# Editing a nanobody against a macroglobulin domain

We began with a 122-residue nanobody placed against a macroglobulin domain-containing protein from Ktedonobacterales, possibly just one domain of it.

The target: MPEVPKYRCGAWTSTSAPGAYGSITIYAKLTKDVTGVSGAMAQAVIHFKDSDVTLDARPVSDAGGYVNFALPLQGRQPRLSAATIDINFSVQGQTVHCSQAFFTPQ

The starting nanobody: QVQLQESGGGLVQAGGSLRLSCAASGTIVSGYQMGWYRQAPGKERELVAGIDSEGNTAYADSVKGRFTISRDNAKNTVYLQMNSLKPEDTAVYYCAVLLFSEGRPPEGFFYWGQGTQVTVSS

Predicted complex (target, then binder):
């Protein structure tokens, strides 16, 4: 199969059903083909019901291509209303957008 | 290993409806989410609707009130009912499954289907 190597990225959370005043960990993994990409800086944006929040942290992917972000919820998202999360990586002068994650506070 | 088979795509006139199905087969582990993503020409792949193992759902703002995601756990199948379709909904729709335990997948993040084309004509 003559395929050009390409970046892939997925995002997910420690739980999709956190307590409304709890915390979640947001994870993402960047790969080139099937191999994790280390050294790529990530940014996360949380789309709460009434606001978007860009997290201050800029973690750098580890040897397996993973990053994580801590997100305390503090009641910012209503119970039973889903929020979405956008993550992107900066690698070799380009931006790679991950598949969105979501969570729904309980 | 999980295999995903999408069905239900096609050509429909604006205002019409389609129902997409995605059946998952193979090895299933605890703690999974299923969802539909779409990619229109020239755009990034975006979440359309997601559903977790407890039935909590999420929708993109552009589809709220028109699309409904549901799942049949006995069949490991997720459905997307798409009503009031608009030309802007034209895209390849992908089914995805995220398998994880305690917040981190063993070595992967998503399993993806091959995609099904949805085309909405005016």
């Amino acid at each position: 199969m003559p395929e050009v190597p390409k970046y892939r990225c997925g995002a997910w959370t420690s739980t999709s059903a956190p307590g409304a005043y709890g915390s979640i960990t947001i994870y993402a993994k960047l790969t080139k083909d099937v191999t994790g990409v280390s050294g790529a800086m990530a940014q996360a944006v949380i789309h709460f019901k009434d606001s978007d929040v860009t997290l201050d942290a800029r973690p750098v992917s580890d040897a397996g291509g993973y990053v994580n972000f801590a997100l305390p919820l503090q009641g910012r998202q209503p119970r039973l209303s889903a929020a979405t999360i956008d993550i992107n990586f900066s690698v070799q002068g380009q931006t790679v957008h991950c598949s969105q994650a979501f969570f729904t506070p309980q | 290993q999980v295999q995903l088979q999408e069905s239900g795509g096609g050509l429909v006139q604006a205002g019409g409806s389609l129902r997409l199905s995605c059946a998952a087969s193979g090895t299933i582990v605890s703690g999974y989410q299923m969802g539909w993503y779409r990619q229109a020409p020239g755009k990034e792949r975006e979440l359309v609707a997601g559903i977790d193992s407890e039935g909590n759902t999420a929708y993109a703002d552009s589809v709220k009130g028109r699309f409904t995601i549901s799942r049949d756990n006995a069949k490991n199948t997720v459905y997307l009912q798409m009503n009031s379709l608009k030309p802007e909904d034209t895209a390849v729709y992908y089914c995805a499954v995220l398998l994880f335990s305690e917040g981190r997948p063993p070595e992967g993040f998503f399993y993806w289907g091959q995609g099904t084309q949805v085309t909405v004509s005016s």

Every structure and binding effect here was computed, and none was measured. Residues are numbered sequentially along each chain, without an antibody numbering scheme.

The nanobody lay across a patch of strands and loops. Its framework residues Tyr37, Leu47 and Trp112 met the target's Ser99 and Gln100. In its CDR1 and CDR2 loops, Gln33 and Ala58 rested on target Phe102, Gln33 and Asp52 hydrogen-bonded to Ser16, and Asn56 reached Thr104 and Gln106. In CDR3, Leu98, Phe109 and Phe110 lay against target Trp12, Lys29 and Gly10, respectively.

## Trial 1: D52N/N56L/R104Y/F110L

With D52N/N56L/R104Y/F110L, the modelled interaction became far weaker. The nanobody could no longer be placed reliably. Asp52 and Asn56 had hydrogen-bonded to target Ser16 and Gln106, and Phe110 had covered Gly10, while Arg104 had no lasting partner. Disturbing several contacts at once may have been too much, but no single edit could be blamed.

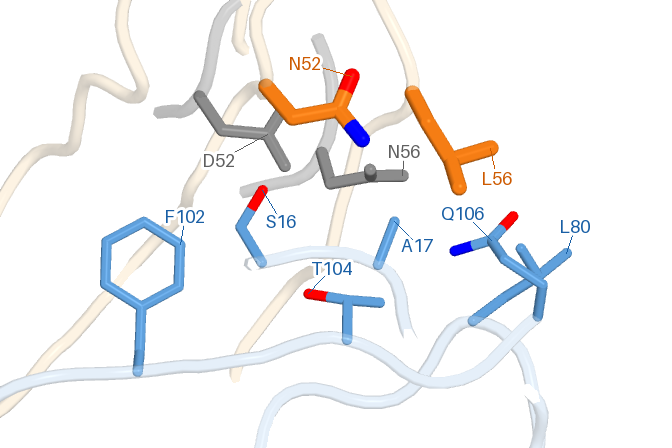
N56L and D52N near target Ser16, Thr104 and Gln106, with old side chains gray, new ones orange and target residues blue. Throughout, dashed lines are the polar contacts of just the one model drawn; some don't hold up in repeat predictions, and the text doesn't count them.

## Trial 2: N56L/E107Q

N56L/E107Q weakened the modelled interaction, and the pose was again uncertain. Glu107 in CDR3 had only grazed target Tyr66, whereas Asn56 had bonded to Gln106. A leucine side chain cannot form hydrogen bonds, which made it the likelier cause, though the pair was not separated.

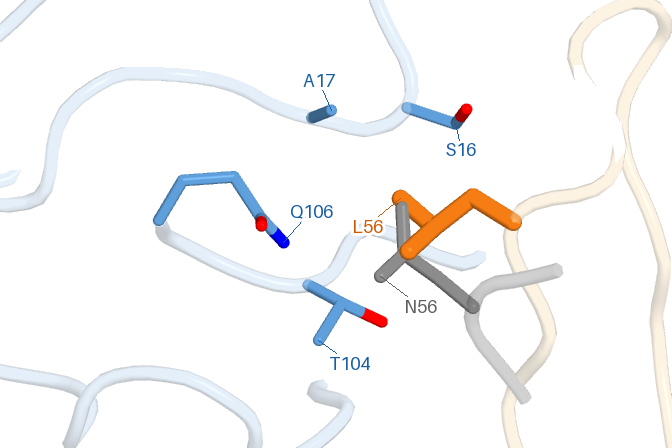
N56L beside target Thr104 and Gln106.

## Trial 3: N56Y/P106E

N56Y/P106E strengthened the modelled interaction and became the running best. Tyr56 kept the hydrogen bond to target Gln106 and also packed against it, as a ring with a polar tip can. In CDR3, Pro106 had brushed target Tyr66; Glu106 instead lay against Tyr27, and neighboring Pro105 gained a backbone hydrogen bond to target Trp12. Either loop could have supplied the gain.

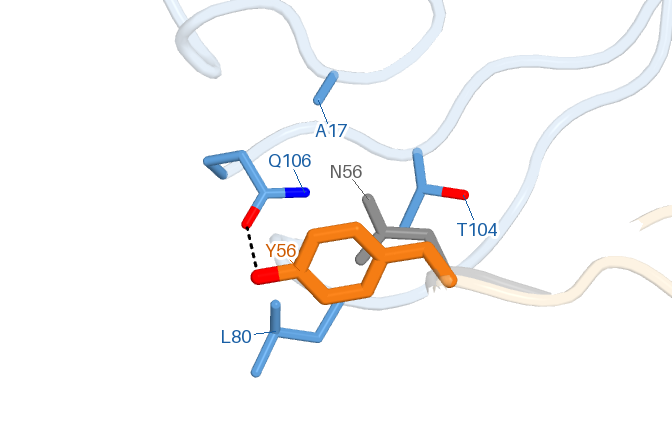
N56Y among target Ala17, Leu80, Thr104 and Gln106.

## Trial 4: S30R

After S30R, the modelled interaction was about the same. Neither serine nor arginine at this CDR1 position held a contact with the target, so the added charge apparently had nothing to work with. Ser30 stayed.

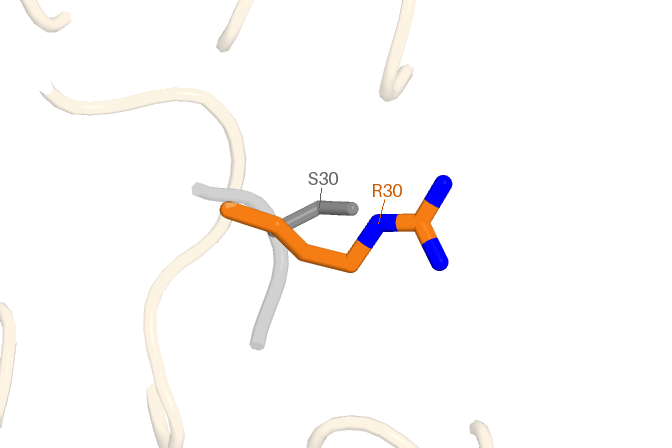
S30R, with no target residue near enough to draw.

## Trial 5: S101P

S101P made the modelled interaction stronger and was carried forward. The contacts did not explain why: neither residue engaged the target steadily, and binder Phe110 even lost its packing on target Ala11. Proline restricts the backbone, so it may have helped hold CDR3 in a useful shape.

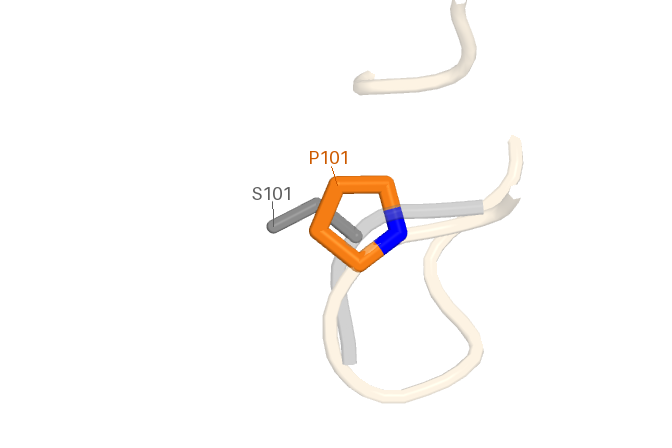
S101P, with no target residue within drawing distance.

## Trial 6: D52Y/F100M

The modelled interaction weakened sharply with D52Y/F100M. Tyr52 gave up aspartate's hydrogen bond to target Ser16, yet packed widely and bonded to the backbone from Phe102 to Thr104. In CDR3, Met100 touched target Trp12, as Phe100 had. The added contacts were no guide here; losing the Ser16 bond or the binder's ring beside Trp12 may have mattered more.

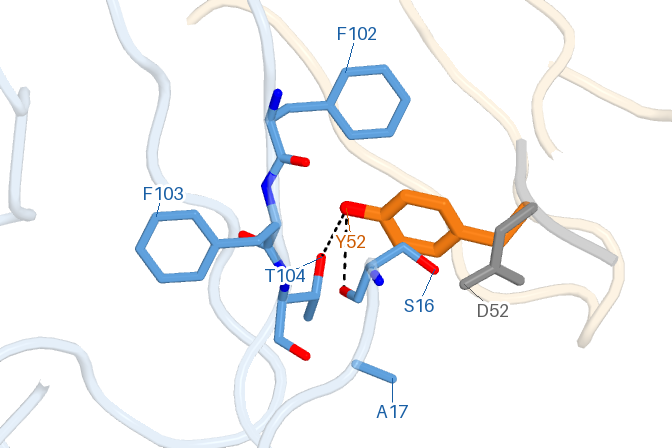
D52Y near target Ser16, Phe102, Phe103 and Thr104.

## Trial 7: I51M/T57Y/P105L/G108F

I51M/T57Y/P105L/G108F left the modelled interaction much weaker, with no dependable pose. Ile51 and Thr57 had been marginal to the interface. Pro105 and Gly108, however, had made backbone hydrogen bonds to target Trp12 and Tyr66. Proline and glycine both shape loops, so replacing them plausibly disrupted CDR3, although the CDR2 edits could also have contributed.

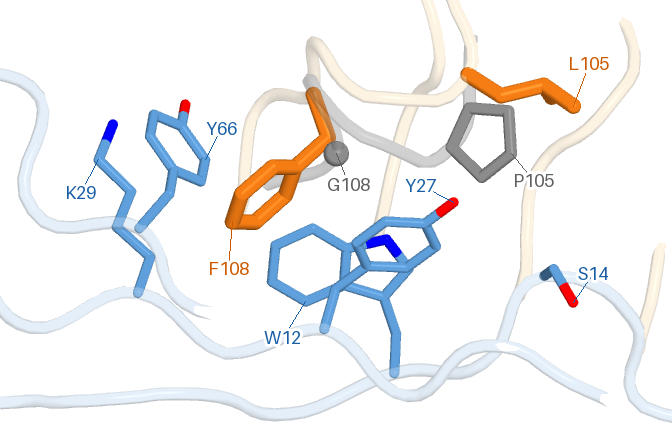
G108F and P105L near target Trp12, Ser14, Tyr27 and Tyr66.

## Trial 8: Q33T

Q33T alone gave a weaker modelled interaction. Threonine still packed on target Phe102, but CDR3 contacts shifted: binder Phe100 left target Trp12, while Phe110 picked up Ala11 and Trp12. The longer, unbranched glutamine may have better supported the arrangement between the loops.

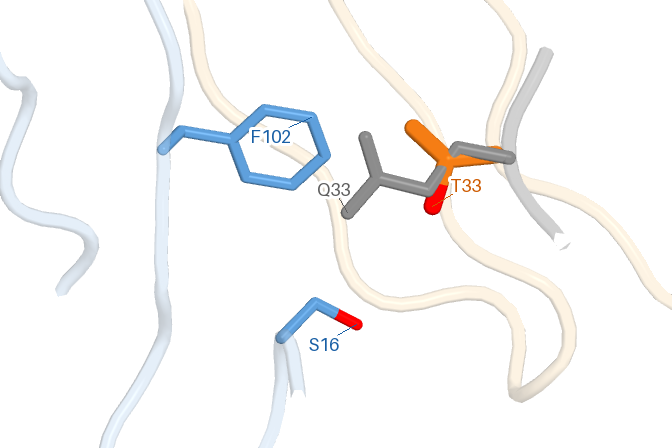
Q33T beside target Ser16 and Phe102.

## Trial 9: A58V

A58V left the modelled interaction essentially unchanged. Valine kept alanine's contact with target Phe102 and reached Ala82 as well. This nonpolar spot evidently had room for a little more bulk without rewarding it, and the running best kept alanine.

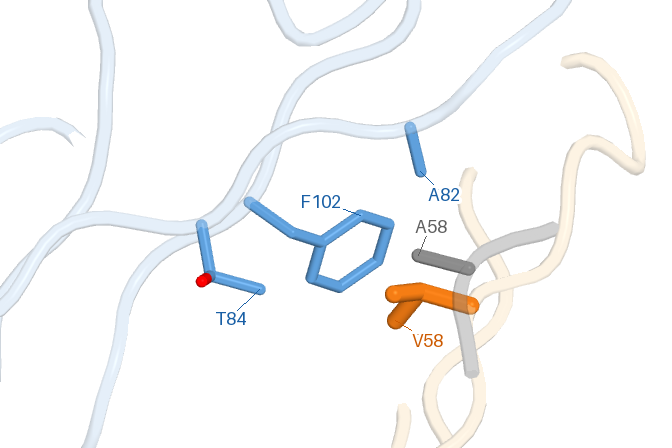
A58V among target Ala82, Thr84 and Phe102.

## Trial 10: G50A/L98K

A large weakening of the modelled interaction followed G50A/L98K. In CDR2, Ala50 packed on target Phe102, which glycine had only skimmed. Lys98 abandoned leucine's contact with target Trp12 and bonded to the backbone of Ala11 and Gln100. Burying a charge is costly and may have outweighed those bonds, though crowding by Ala50 was also possible.

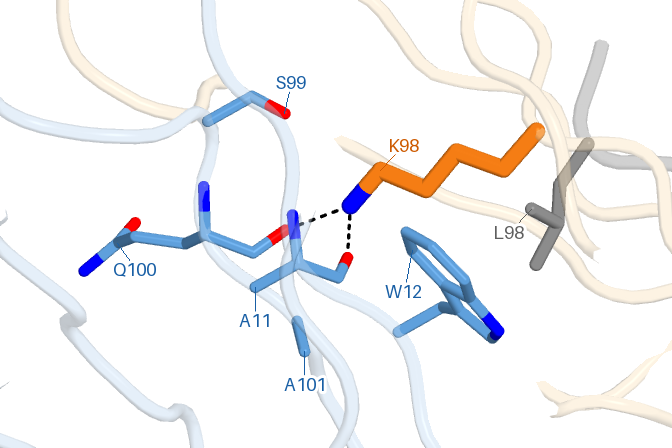
L98K near target Ala11, Trp12 and Gln100.

## Trial 11: G50S/Y56W/E107F/F110E

G50S/Y56W/E107F/F110E made the modelled interaction far weaker. No trustworthy pose emerged, so only the old contacts offered clues. Tryptophan lacked the hydroxyl of Tyr56, which had bonded to target Gln106, and glutamate put a charge where Phe110 had covered target Gly10. Either could have hurt, as could enlarging Gly50 near target Phe102.

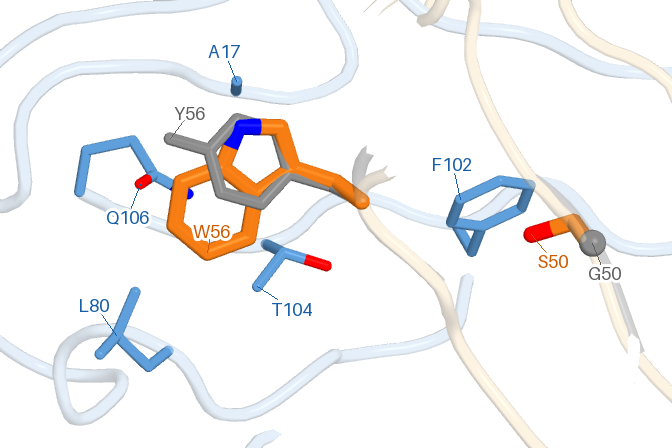
Y56W and G50S laid onto the earlier design's pose, near target Leu80, Phe102 and Gln106.

## Trial 12: Y32E

With Y32E the modelled interaction grew stronger, giving a new running best. In CDR1, Tyr32 had packed on target Thr15 and bonded to the backbone of Ser16, while Glu32 had no steady partner. The contacts therefore did not account for the gain. Perhaps removing the ring let the rest of the interface settle better.

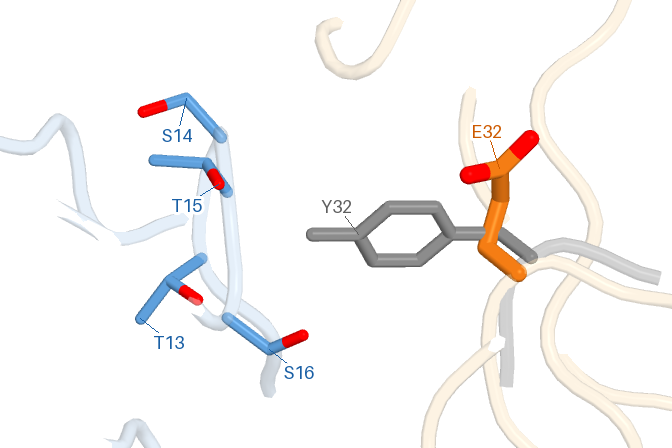
Y32E near target Thr15 and Ser16.

## Trial 13: E107L

E107L made little difference to the modelled interaction and was not kept. Leucine, like glutamate, only brushed target Tyr66. Exchanging a charge for a hydrophobic group probably mattered little at the edge of the interface.

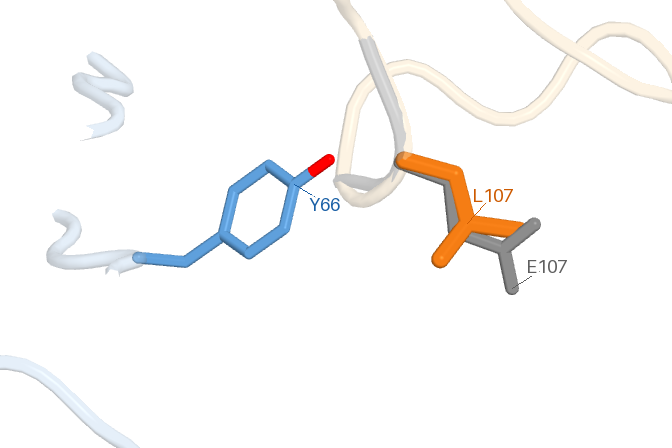
E107L beside target Tyr66.

## Trial 14: Q33T/A58V

Together, Q33T/A58V weakened the modelled interaction. Both residues touched target Phe102 and valine again reached Ala82, but binder Leu47 lost Phe102 and Tyr56 lost Ala17. The earlier single edits pointed to threonine as the likely cause, with valine failing to compensate.

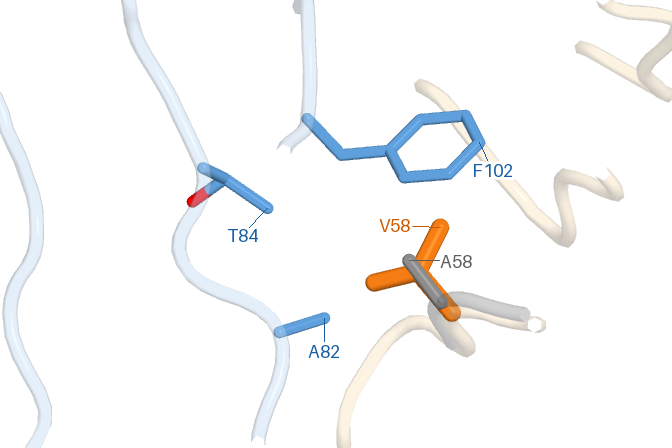
A58V with target Ala82, Thr84 and Phe102.

## Trial 15: Q33F/Y56L/G108I/F110Y

Under Q33F/Y56L/G108I/F110Y, the modelled interaction was much weaker and the binding position unresolved. Tyr56 had spanned target Ala17, Leu80, Thr104 and Gln106, with a hydrogen bond that leucine could not replace. Isoleucine may also have strained the backbone where Gly108 had bonded to target Tyr66. The effects of the new rings at binder positions 33 and 110 could not be separated out.

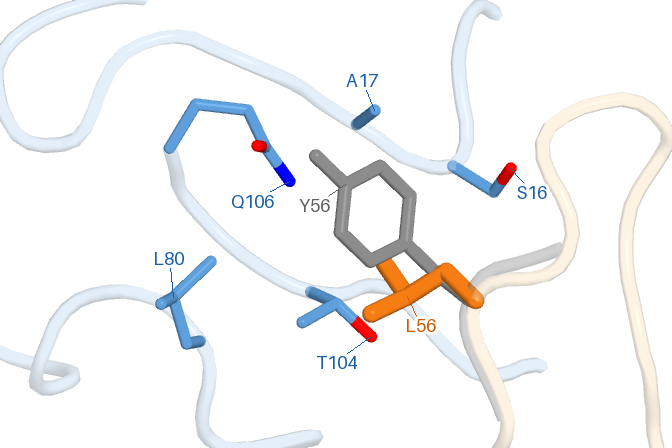
Y56L laid onto the earlier design's pose, among target Ala17, Leu80, Thr104 and Gln106.

## Trial 16: D52T/T57I/A58I/F100I

D52T/T57I/A58I/F100I greatly weakened the modelled interaction. Thr52 touched target Phe102 but lost Ser16, and Ile57 found no lasting contact. Ile58 packed on target Ala82 and Phe102, while binder Leu47 came off Phe102. Ile100 stayed against target Trp12. As in trial 6, Asp52 and Phe100 had been replaced together, suggesting that at least one mattered.

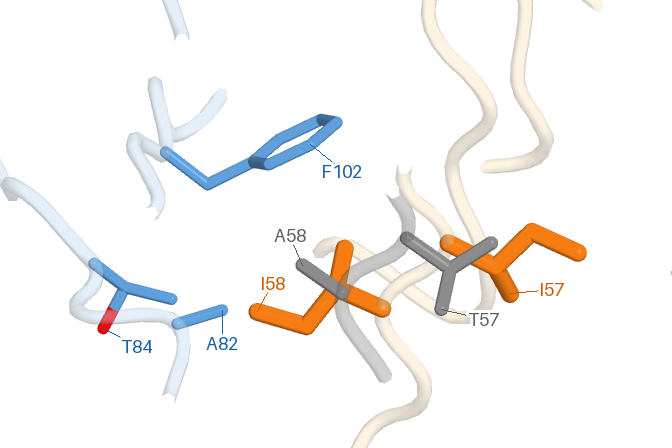
A58I and T57I near target Ala82, Thr84 and Phe102.

## Trial 17: F100L/P105G

The pair F100L/P105G produced a far weaker modelled interaction. Leu100 scarcely reached target Trp12, where phenylalanine had packed. Gly105 preserved the backbone bond to Trp12 but lost proline's packing on Ser14 and Tyr27. Reduced coverage of this face and a more flexible CDR3 were both plausible costs.

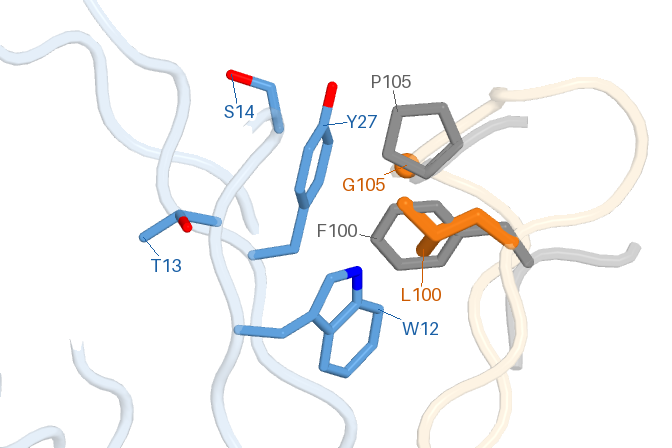
P105G and F100L near target Trp12, Ser14 and Tyr27.

## Trial 18: A58V/E107L/F109E/F110W

A58V/E107L/F109E/F110W made the modelled interaction stronger, and all four edits entered the running best. Phe109 had by then been only grazing target Trp12 and Lys29; Glu109 formed a salt bridge with Lys29. Trp110 kept the packing on target Gly10 and added a hydrogen bond to the Ala11 backbone, something phenylalanine's ring cannot do. Around target Phe102, binder Gln33 gained a backbone hydrogen bond and Asp52 gained packing, while Leu47 lost its contact.

Since A58V and E107L had each been neutral alone, the gain probably came from F109E, F110W or both.

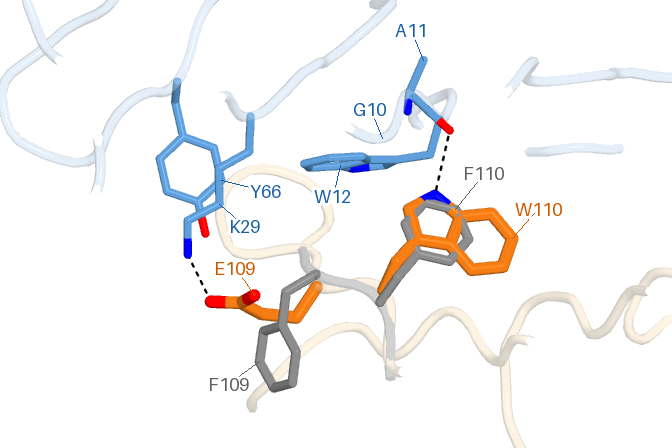
F110W and F109E near target Gly10, Ala11, Trp12 and Lys29.

## Trial 19: L107K

The modelled interaction held about level with L107K, so leucine remained. Lysine, too, merely skimmed target Tyr66. Acidic, hydrophobic and basic residues had now fared alike here, consistent with a largely exposed side chain.

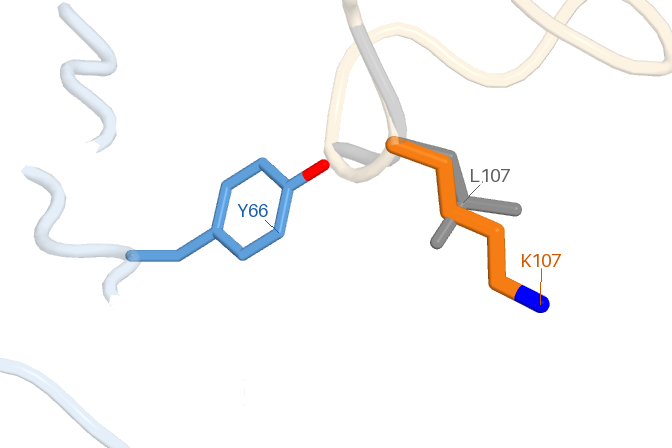
L107K beside target Tyr66.

## What the predictions favor for this target

The best design overall came from trial 18 and carried Y32E/N56Y/A58V/S101P/P106E/E107L/F109E/F110W. Its modelled interaction was far stronger than that of the start, and its interface was predicted with confidence.

The final nanobody: QVQLQESGGGLVQAGGSLRLSCAASGTIVSGEQMGWYRQAPGKERELVAGIDSEGYTVYADSVKGRFTISRDNAKNTVYLQMNSLKPEDTAVYYCAVLLFPEGRPELGEWYWGQGTQVTVSS

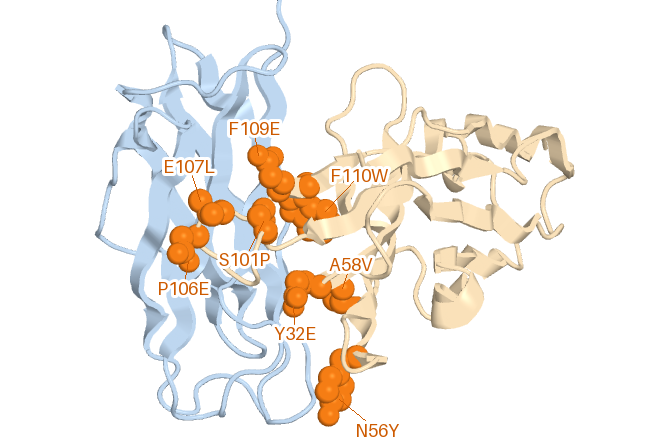
The whole final complex, with the target pale blue, the binder pale orange and side chains that differ from the start as orange spheres.

On the target's strands, the predictions favored nonpolar cover beside well-placed polar groups. Binder Leu98 and Phe100 covered Trp12, Trp110 lay over Gly10 and bonded to Ala11, and Glu109 answered the charge of Lys29. Pro105 and Gly108 supplied backbone bonds to Trp12 and Tyr66, Glu106 rested on Tyr27, and Pro101 helped without a steady contact.

Around target Phe102, they favored binder Gln33 and a small nonpolar residue at 58. The nearby target loops were met by hydrogen-bonding side chains, Asp52 for Ser16 and Tyr56 for Gln106, while framework Tyr37, Leu47 and Trp112 held Ser99 and Gln100. Glutamate was preferred to tyrosine at binder position 32, and positions 30 and 107 tolerated change.

The predictions argued against threonine at binder position 33. With less certainty, because the edits came in groups, they also argued against leucine at 56, a charge at 98 or 110, and replacing Gly50, Asp52, Phe100, Pro105 or Gly108. Extra contacts alone were no promise of stronger predicted binding.